Substitutions in a minibinder against the BTLCP peptidase

The binder covers a surface where one face of a helix, bearing a tryptophan, lies beside loops of mixed charge, and it also reaches a segment near the target's N terminus. The target is BTLCP, a transglutaminase-like cysteine peptidase from Alphaproteobacteria.

Target sequence: MKLIKAIALATILAAGSAQAVAAQTSGTGRLVEHEVTSPPIGHVQFCRMFADDCRLSGKGIATVELTARAWADLVEVNDAVNEQVSPITDLELYGVAEHWTYPANQGDCEDYVLLKRKRLIERGWPANSVLITVVRDQYGDGHAVLTVVTSAGDLVLDNQDAEIRFWSETPYRYLKRQSHRDATRWVSLQDDRRLTPPLVAATPR

Starting binder, 83 residues: MEPKLKDKDTGEEIDFTVKEKGDIWVIRAVLDNLLITLRIEKKFFDKKSPLLFFFKNKKGEDRAIPIEVSGNEVFLSVKEVLK

This is the structural model for those sequences.
């Protein structure tokens, strides 16, 4: 007679004593750059007004080591800009569909991105590591985020989400951004993920 | 009270960020370039409970390690996370 069944009772008690903690895995790496492409027209116009901010480029590929300090920088800048700036469309504020500028206390998604980029560069982040990024959101609308190239993968600073996520954890389709090889150029992005559309009647974020 | 994150093996505080999200504390930390995220319901801070933390390590392997909550303190083994 084998005593294996008595040992199985102890296993049941161990399984009942633990509770799962929801966990996130590390990101799946970096966005893959494709062809050089044209900048968004709003960025072209922004660069005519702020030419020095559009000439910044580092030495080749710039990957920031994701230390606890670097993480704190990202959280502080994302939170501060998201709190400082209230959302308003460029049409409501400037009377045009798109107007890329540094916001005072109101702005559209691009304006948040510009200010977050400026603040990180002021903290010493290389220009090739803090990249203006154009996406399509889960509702089919254009959106802008800041992607940050780190040793742990590409992280996303977003005015619509206080949580900083890896790019692959966002519900966005990635279209184009400044190049991490040369932030003075724009490139298309490879994004072959299958994204789940929102349910009908779902409230947007 | 906001939670604190500590190394289970050394007792030392781990640098972290924390956000309150409804009934959940979201604790994030960087351990040797690995960004981890703990999402812990506030009810688990009312008692000492053994919890499991599921994550993907630096090698891309799925892992589960025990963590403990005591008072406002969360204990995990940095050594086990980085294994």
């Amino acid at each position: 007679m084998k005593l294996i069944k008595a040992i199985a009772l102890a296993t049941i008690l161990a399984a009942g004593s633990a509770q799962a903690v929801a966990a996130q895995t590390s990101g799946t790496g970096r966005l893959v750059e494709h062809e050089v492409t044209s900048p968004p027209i709003g960025h072209v116009q922004f660069c005519r007004m702020f030419a020095d901010d559009c000439r910044l480029s580092g030495k080749g590929i710039a990957t920031v080591e994701l230390t606890a300090r670097a993480w704190a920088d990202l959280v502080e800048v994302n939170d501060a800009v998201n709190e400082q700036v209230s959302p308003i469309t460029d049409l409501e504020l400037y009377g045009v569909a798109e107007h890329w500028t540094y916001p005072a206390n109101q702005g559209d998604c691009e304006d948040y991105v510009l200010l977050k980029r400026k603040r990180l560069i002021e903290r010493g982040w290389p220009a090739n590591s803090v990249l203006i990024t154009v996406v399509r959101d889960q509702y089919g609308d254009g959106h802008a985020v800041l992607t940050v190239v780190t040793s742990a993968g590409d992280l996303v600073l977003d005015n619509q989400d206080a949580e900083i996520r890896f790019w692959s954890e966002t519900p966005y389709r990635y279209l184009k951004r400044q190049s991490h090889r040369d932030a003075t150029r724009w490139v298309s992005l490879q994004d072959d993920r299958r994204l789940t559309p929102p349910l009908v009647a779902a409230t947007p974020r | 009270m906001e939670p604190k994150l500590k190394d289970k093996d050394t007792g030392e505080e781990i640098d972290f960020t924390v956000k309150e999200k409804g009934d959940i504390w979201v604790i994030r930390a960087v351990l040797d370039n690995l960004l981890i995220t703990l999402r812990i319901e506030k009810k688990f801070f009312d008692k000492k409970s053994p919890l499991l933390f599921f994550f993907k390590n630096k090698k891309g392997e799925d892992r589960a390690i025990p963590i403990e909550v005591s008072g406002n303190e969360v204990f995990l083994s940095v050594k086990e996370v980085l294994k």

Every structure and binding outcome here is computed rather than measured. The baseline is the best design so far, and residues belong to the binder unless marked as the target's.

Variant 1 changes K to R at position 19, L to E at 52 and F to S at 54, all on strands. K19 forms a salt bridge with target D79, L52 pairs its backbone with target Q19 and V21, and F54 rests on target A20. The variant is predicted to bind more strongly, and it becomes the baseline. R19 keeps the bridge and adds target A162. As the binder shifts, E52 loses the pairing, S54 pairs with target A22, and L35 reaches target L66. The added contacts may help, but no single substitution can be credited.

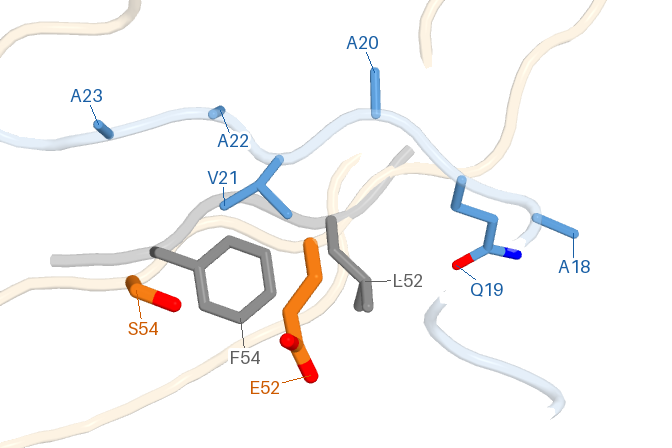
F to S at 54 and L to E at 52 beside target A18 to A23, with old side chains gray, new ones orange and target residues blue. Each close-up shows one of several predicted models, with close polar atoms joined by dashes; the description keeps to bonds found in a majority of the models.

Variant 2 changes F to Y at positions 44 and 55, helix and strand sites with no steady target contact. Think of the pair as neutral for predicted binding, so the baseline stays. Y55 grazes target A22, and the recently gained contacts of L35 and S54 disappear without evident cost.

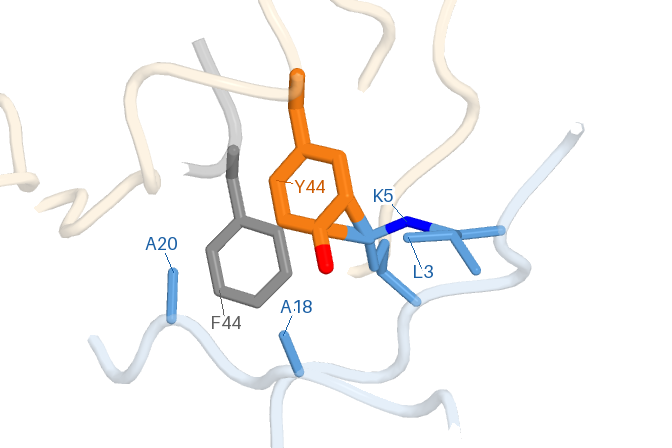
F to Y at 44, with target L3, K5, A18 and A20.

Variant 3 changes N to K at position 33, L to V at 35 and R to N at 39. Loop residue N33 hydrogen-bonds to target E65. On the following strand, L35 lies against target L66, W71 and F166, and R39 bridges to target E163. The entry for this trio lists its predicted effect on binding as strongly unfavorable. The binder cannot be placed reliably, so lost packing and charge pairing are only plausible causes.

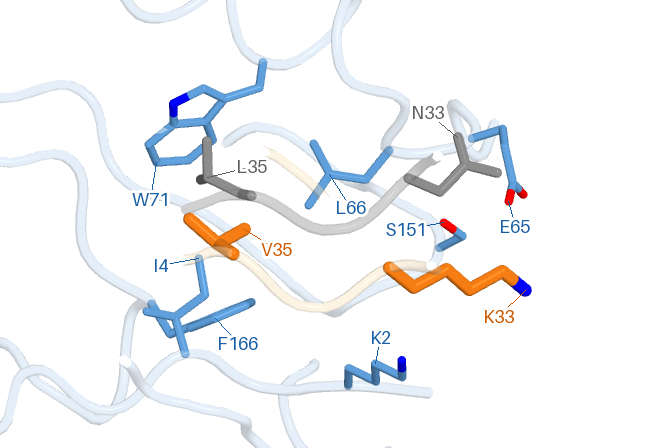
L to V at 35 and N to K at 33, with target E65, L66, W71 and F166.

Variant 4 changes V to I at position 30 and F to T at 55. Strand residue V30 nestles among target L66, T67, A68 and W71, while F55 has no regular partner. The variant is expected to bind less strongly. I30 keeps the same neighbors, and L35 leaves target L66, as it does harmlessly in variant 2. The contacts do not explain the decline.

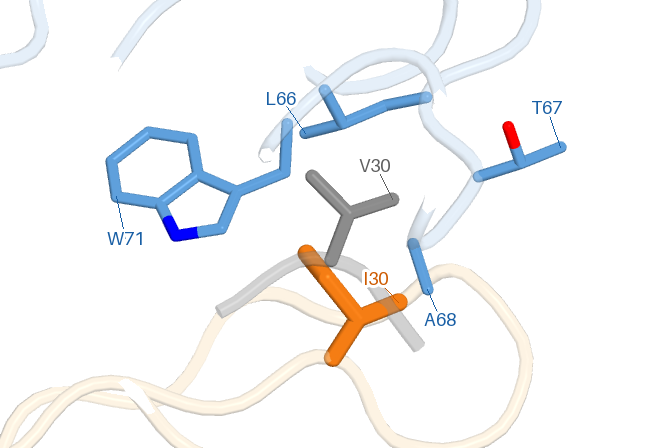
V to I at 30, with target L66, T67, A68 and W71.

Variant 5 changes N to Y at position 33, beside target E65, and L to H at 35, against target L66, W71 and F166. Think of this as a large downgrade to predicted binding. No dependable arrangement emerges. Polar histidine may suit the hydrophobic patch poorly, or tyrosine may crowd the loop.

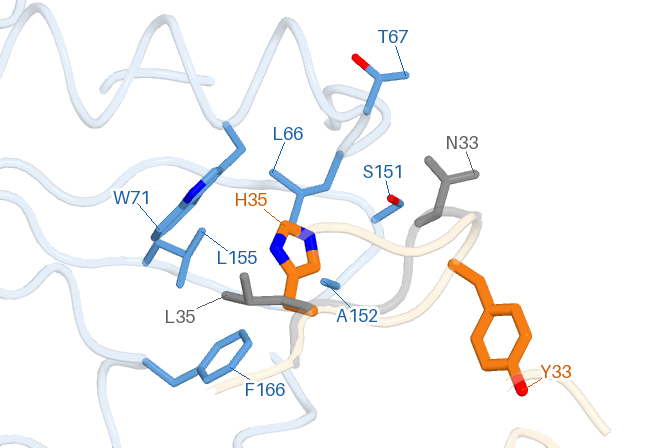
L to H at 35 and N to Y at 33, laid onto the baseline's pose, with target L66, W71 and F166.

Variant 6 changes R to Q at position 28 and F to Y at 44. Strand residue R28 leans on target W71 and hydrogen-bonds to the backbone of target I164, while F44 has no lasting contact. The predicted effect on binding is entered as strongly favorable, and this becomes the baseline. Q28 keeps both interactions, and Y44 remains free. The binder resettles so that K21 bridges to target D161, and R19 and V26 meet target E163. A shorter, uncharged side chain may ease the approach to the loop bearing target R165, though neither substitution is tested alone.

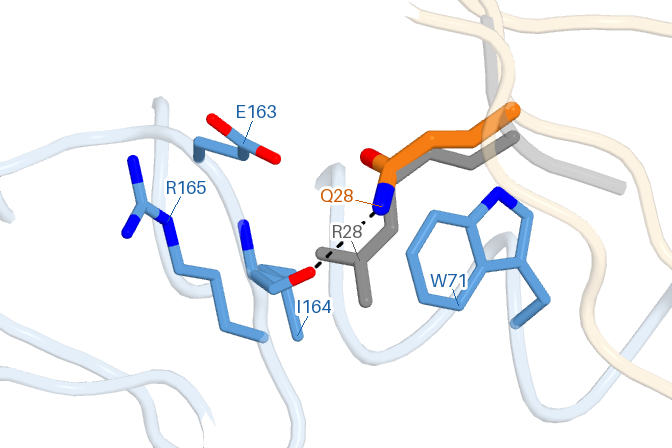
R to Q at 28, with target W71, E163, I164 and R165.

Variant 7 changes L to V at position 34, Y to R at 44 and F to I at 53. Only F53 reaches the target, brushing its V21. The variant is predicted to bind about as strongly and is not kept. None of the new residues holds a contact, which likely explains the tolerance.

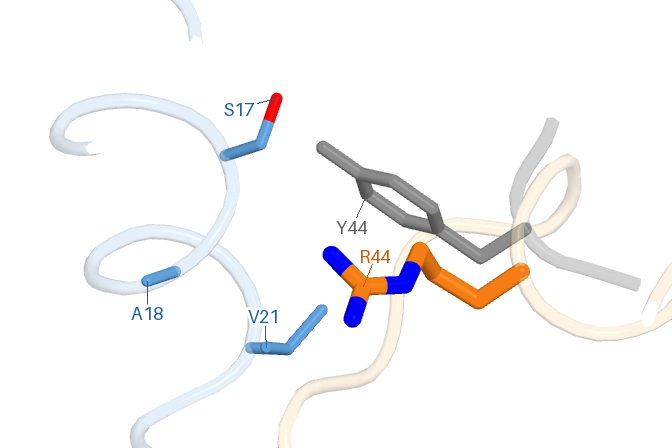
Y to R at 44, with target S17, A18 and V21.

Variant 8 changes Q to R at position 28, N to E at 33 and E to L at 52. Q28 engages target W71 and I164, N33 bonds to target E65, and E52 skims target Q19 and A20. Think of the set as a large downgrade to expected binding. E33 bonds to target S151 but puts negative charge beside target E65, and L52 stays peripheral. R28 gains a bridge to target E163, while R19, K21 and V26 each lose an interaction with that loop. Repulsion and a poorer fit may both contribute.

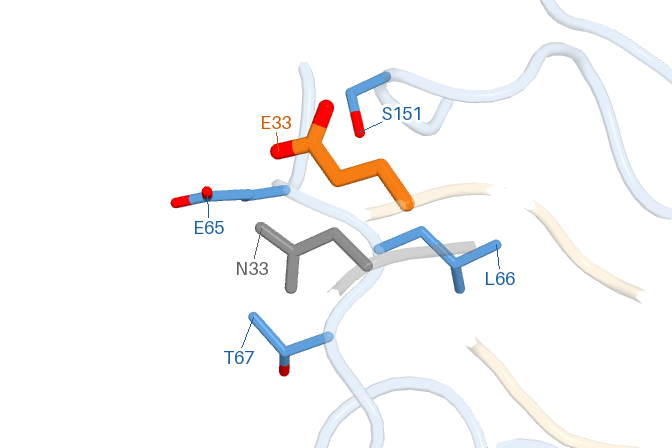
N to E at 33, with target E65, L66, T67 and S151.

Variant 9 changes F to Y at position 55 and A to V at 64, strand sites without stable target partners. Its entry lists the predicted effect on binding as essentially null, and the baseline stands. Y55 grazes target A23 and T25, and K56 gains a backbone hydrogen bond to target T25, apparently worth little.

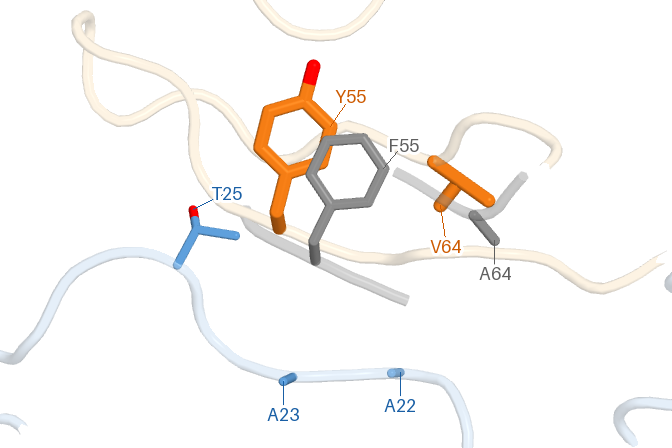
F to Y at 55 and A to V at 64, with target A22, A23 and T25.

Variant 10 changes L to V at position 35, T to L at 37 and R to W at 39, along one strand. L35 sits against target W71 and F166, T37 just reaches target E163, and R39 bridges to it. The variant is predicted to bind far less strongly. Its placement is uncertain, but a shortened hydrophobic side chain, a lost charge and added bulk are all possible causes.

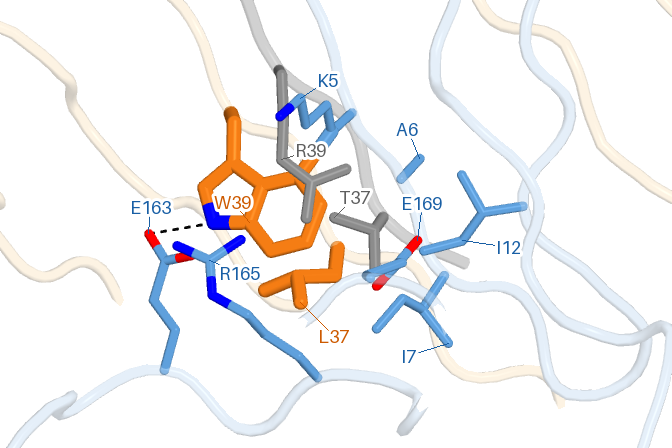
R to W at 39 and T to L at 37, with target E163, R165 and E169.

Variant 11 changes K to N at position 21, N to I at 33 and L to R at 51. Strand residue K21 bridges to target D161 and E163, N33 bonds to target E65, and L51 brushes target A18. Think of these as a downgrade to modelled binding. N21 loses both bridges, I33 loses the hydrogen bond, and V30 leaves target A68. These losses seem to outweigh the new packing of R51 and F53 against target V21 and A23.

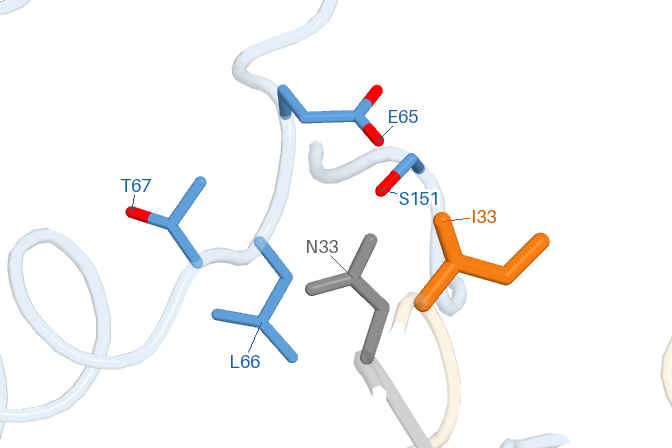
N to I at 33, with target E65, L66, T67 and S151.

Variant 12 changes T to I at position 17, Y to I at 44 and L to E at 51. Strand residue T17 rests on target V75, and the others make little or no contact. The predicted effect on binding is listed as neutral, leaving the baseline in place. I17 additionally reaches target W71, without apparent benefit, while I44 and E51 stay unengaged.

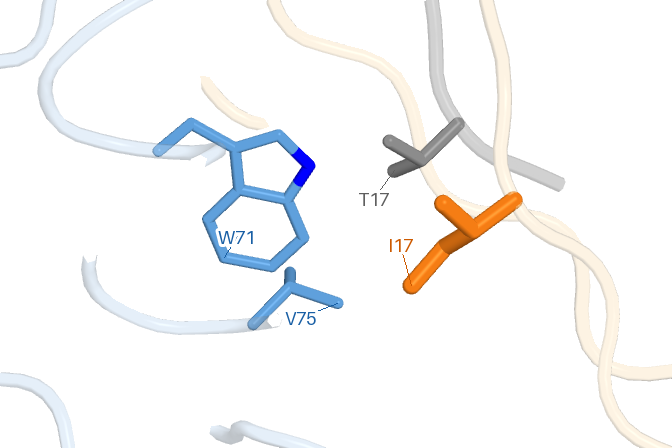
T to I at 17, with target W71 and V75.

Variant 13 changes K to R at position 21, V to K at 26 and E to F at 52. K21 bridges to target D161 and E163, V26 touches the latter from the next strand, and E52 skims target Q19 and A20. The variant is expected to bind much less strongly. R21 keeps only the bridge to target D161, K26 takes the other, and F52 pairs its backbone with target V21. Both R21 and K26 lie near target R165, so crowded positive charge is a plausible cause.

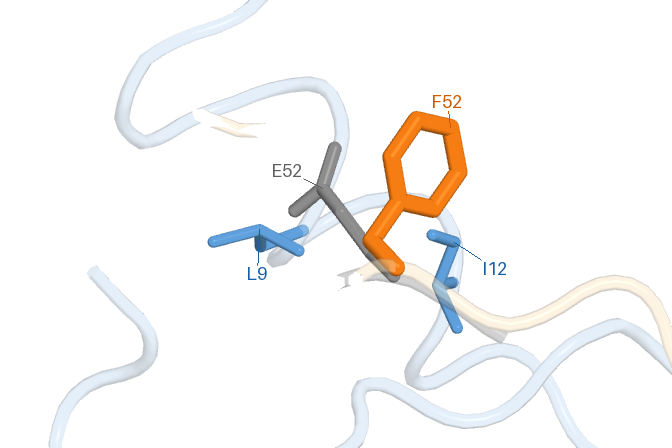
E to F at 52, with the old binder laid onto the new pose, beside target L9 and I12.

Variant 14 changes E to K at position 20 and F to Y at 55, strand sites lacking persistent target contacts. Think of this as neutral for predicted binding, with no change of baseline. Neither new residue engages the target, which likely makes even the charge reversal tolerable.

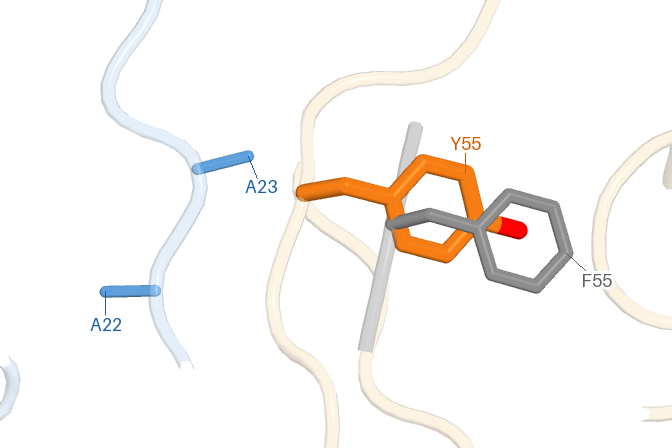
F to Y at 55, with target A22 and A23.

Variant 15 changes Y to V at position 44, which has no steady partner, and E to M at 52, which grazes target Q19 and A20. The entry shows essentially no effect on predicted binding, and the pair is not kept. V44 meets target A202, M52 pairs its backbone with target A20 and A22, and L35 and R39 add target Q24 and V200. Contacts near the target's termini appear to count for little here.

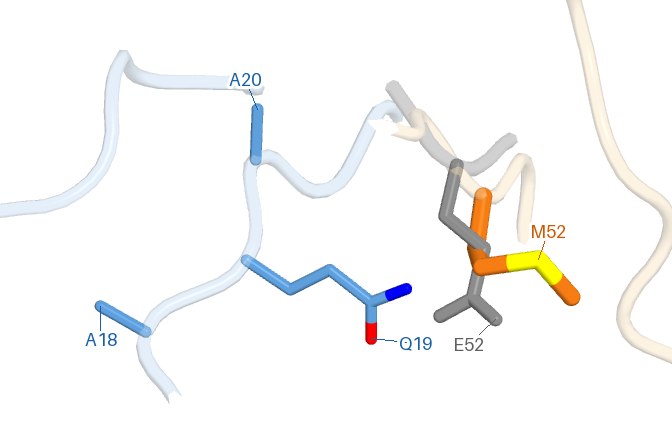
E to M at 52, with target A18, Q19 and A20.

Variant 16 changes K to H at position 21, the partner of target D161 and E163, and Y to N at the unengaged position 44. The variant is predicted to bind less strongly. H21 holds no contact, and N44 only brushes target A18 and Q19. Histidine is likely too short and too seldom charged to replace lysine.

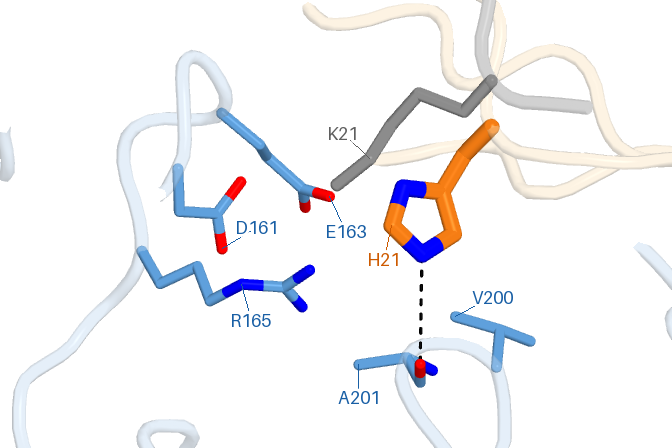
K to H at 21, with target D161, E163 and R165.

Variant 17 changes K to N at position 21, facing the same acidic pair, and P to V at 50, a loop site skimming target S17 and A18. Think of this as a downgrade to expected binding. N21 makes neither bridge, V50 grazes target L13, V30 leaves target A68, and Y44 bonds to the backbone of target S17. The missing bridges, shared with variants 11 and 16, are the likeliest reason.

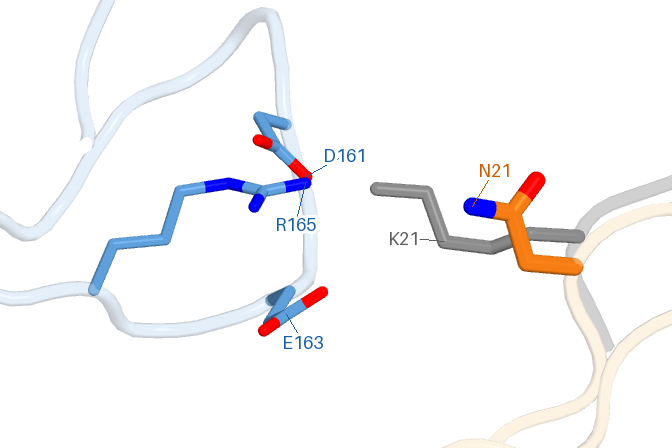
K to N at 21, with target D161, E163 and R165.

Variant 18 changes K to I at position 21, L to S at 35 and I to V at 67. K21 holds the target's acidic pair, L35 meets target W71 and F166, and strand residue I67 has no regular contact. Its predicted effect on binding is entered as strongly unfavorable. No trustworthy placement results, plausibly because salt bridges and hydrophobic packing are removed together.

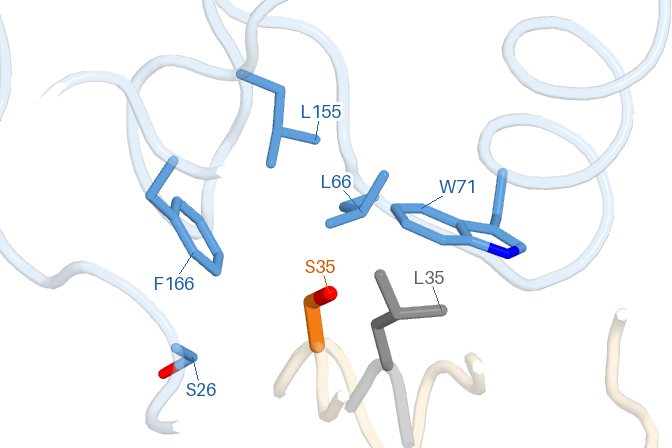
L to S at 35, with target L66, W71, L155 and F166.

The best design is variant 6, predicted to bind far better than the start. It carries K to R at position 19, R to Q at 28, F to Y at 44, L to E at 52 and F to S at 54.

Final sequence: MEPKLKDKDTGEEIDFTVREKGDIWVIQAVLDNLLITLRIEKKYFDKKSPLEFSFKNKKGEDRAIPIEVSGNEVFLSVKEVLK

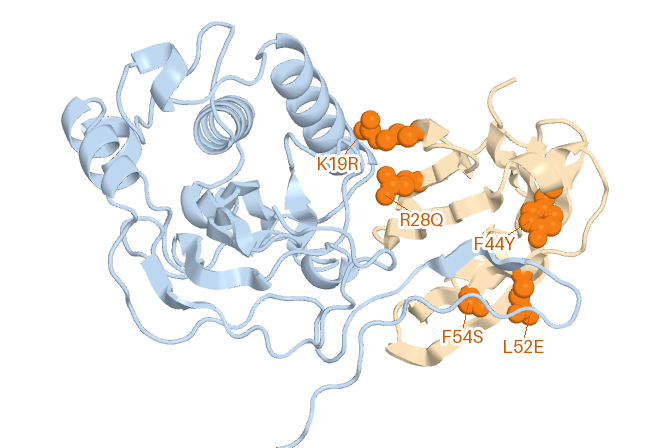
The final complex, with the target pale blue, the binder pale orange and side chains that differ from the start as orange spheres.

The predictions favor a binder whose strands cover target W71 and the loops beside it. Aliphatic V30 and L35 supply the hydrophobic packing, uncharged Q28 bonds to the backbone of target I164, and N33 offers a neutral hydrogen-bonding group to target E65. Positive side chains meet the surrounding acids: R19 at target D79, K21 at target D161 and E163, and R39 at target E163. Position 17 accepts threonine or isoleucine against target V75, while position 44 tolerates many side chains.

Because the substitutions come in groups, the cautions are inferences. The predictions disfavor a smaller or polar residue at 35, loss of the charge at 21, an acid at 33, and extra positive charge at 26 or 28. They give no consistent reward for more contact with the target's N-terminal segment.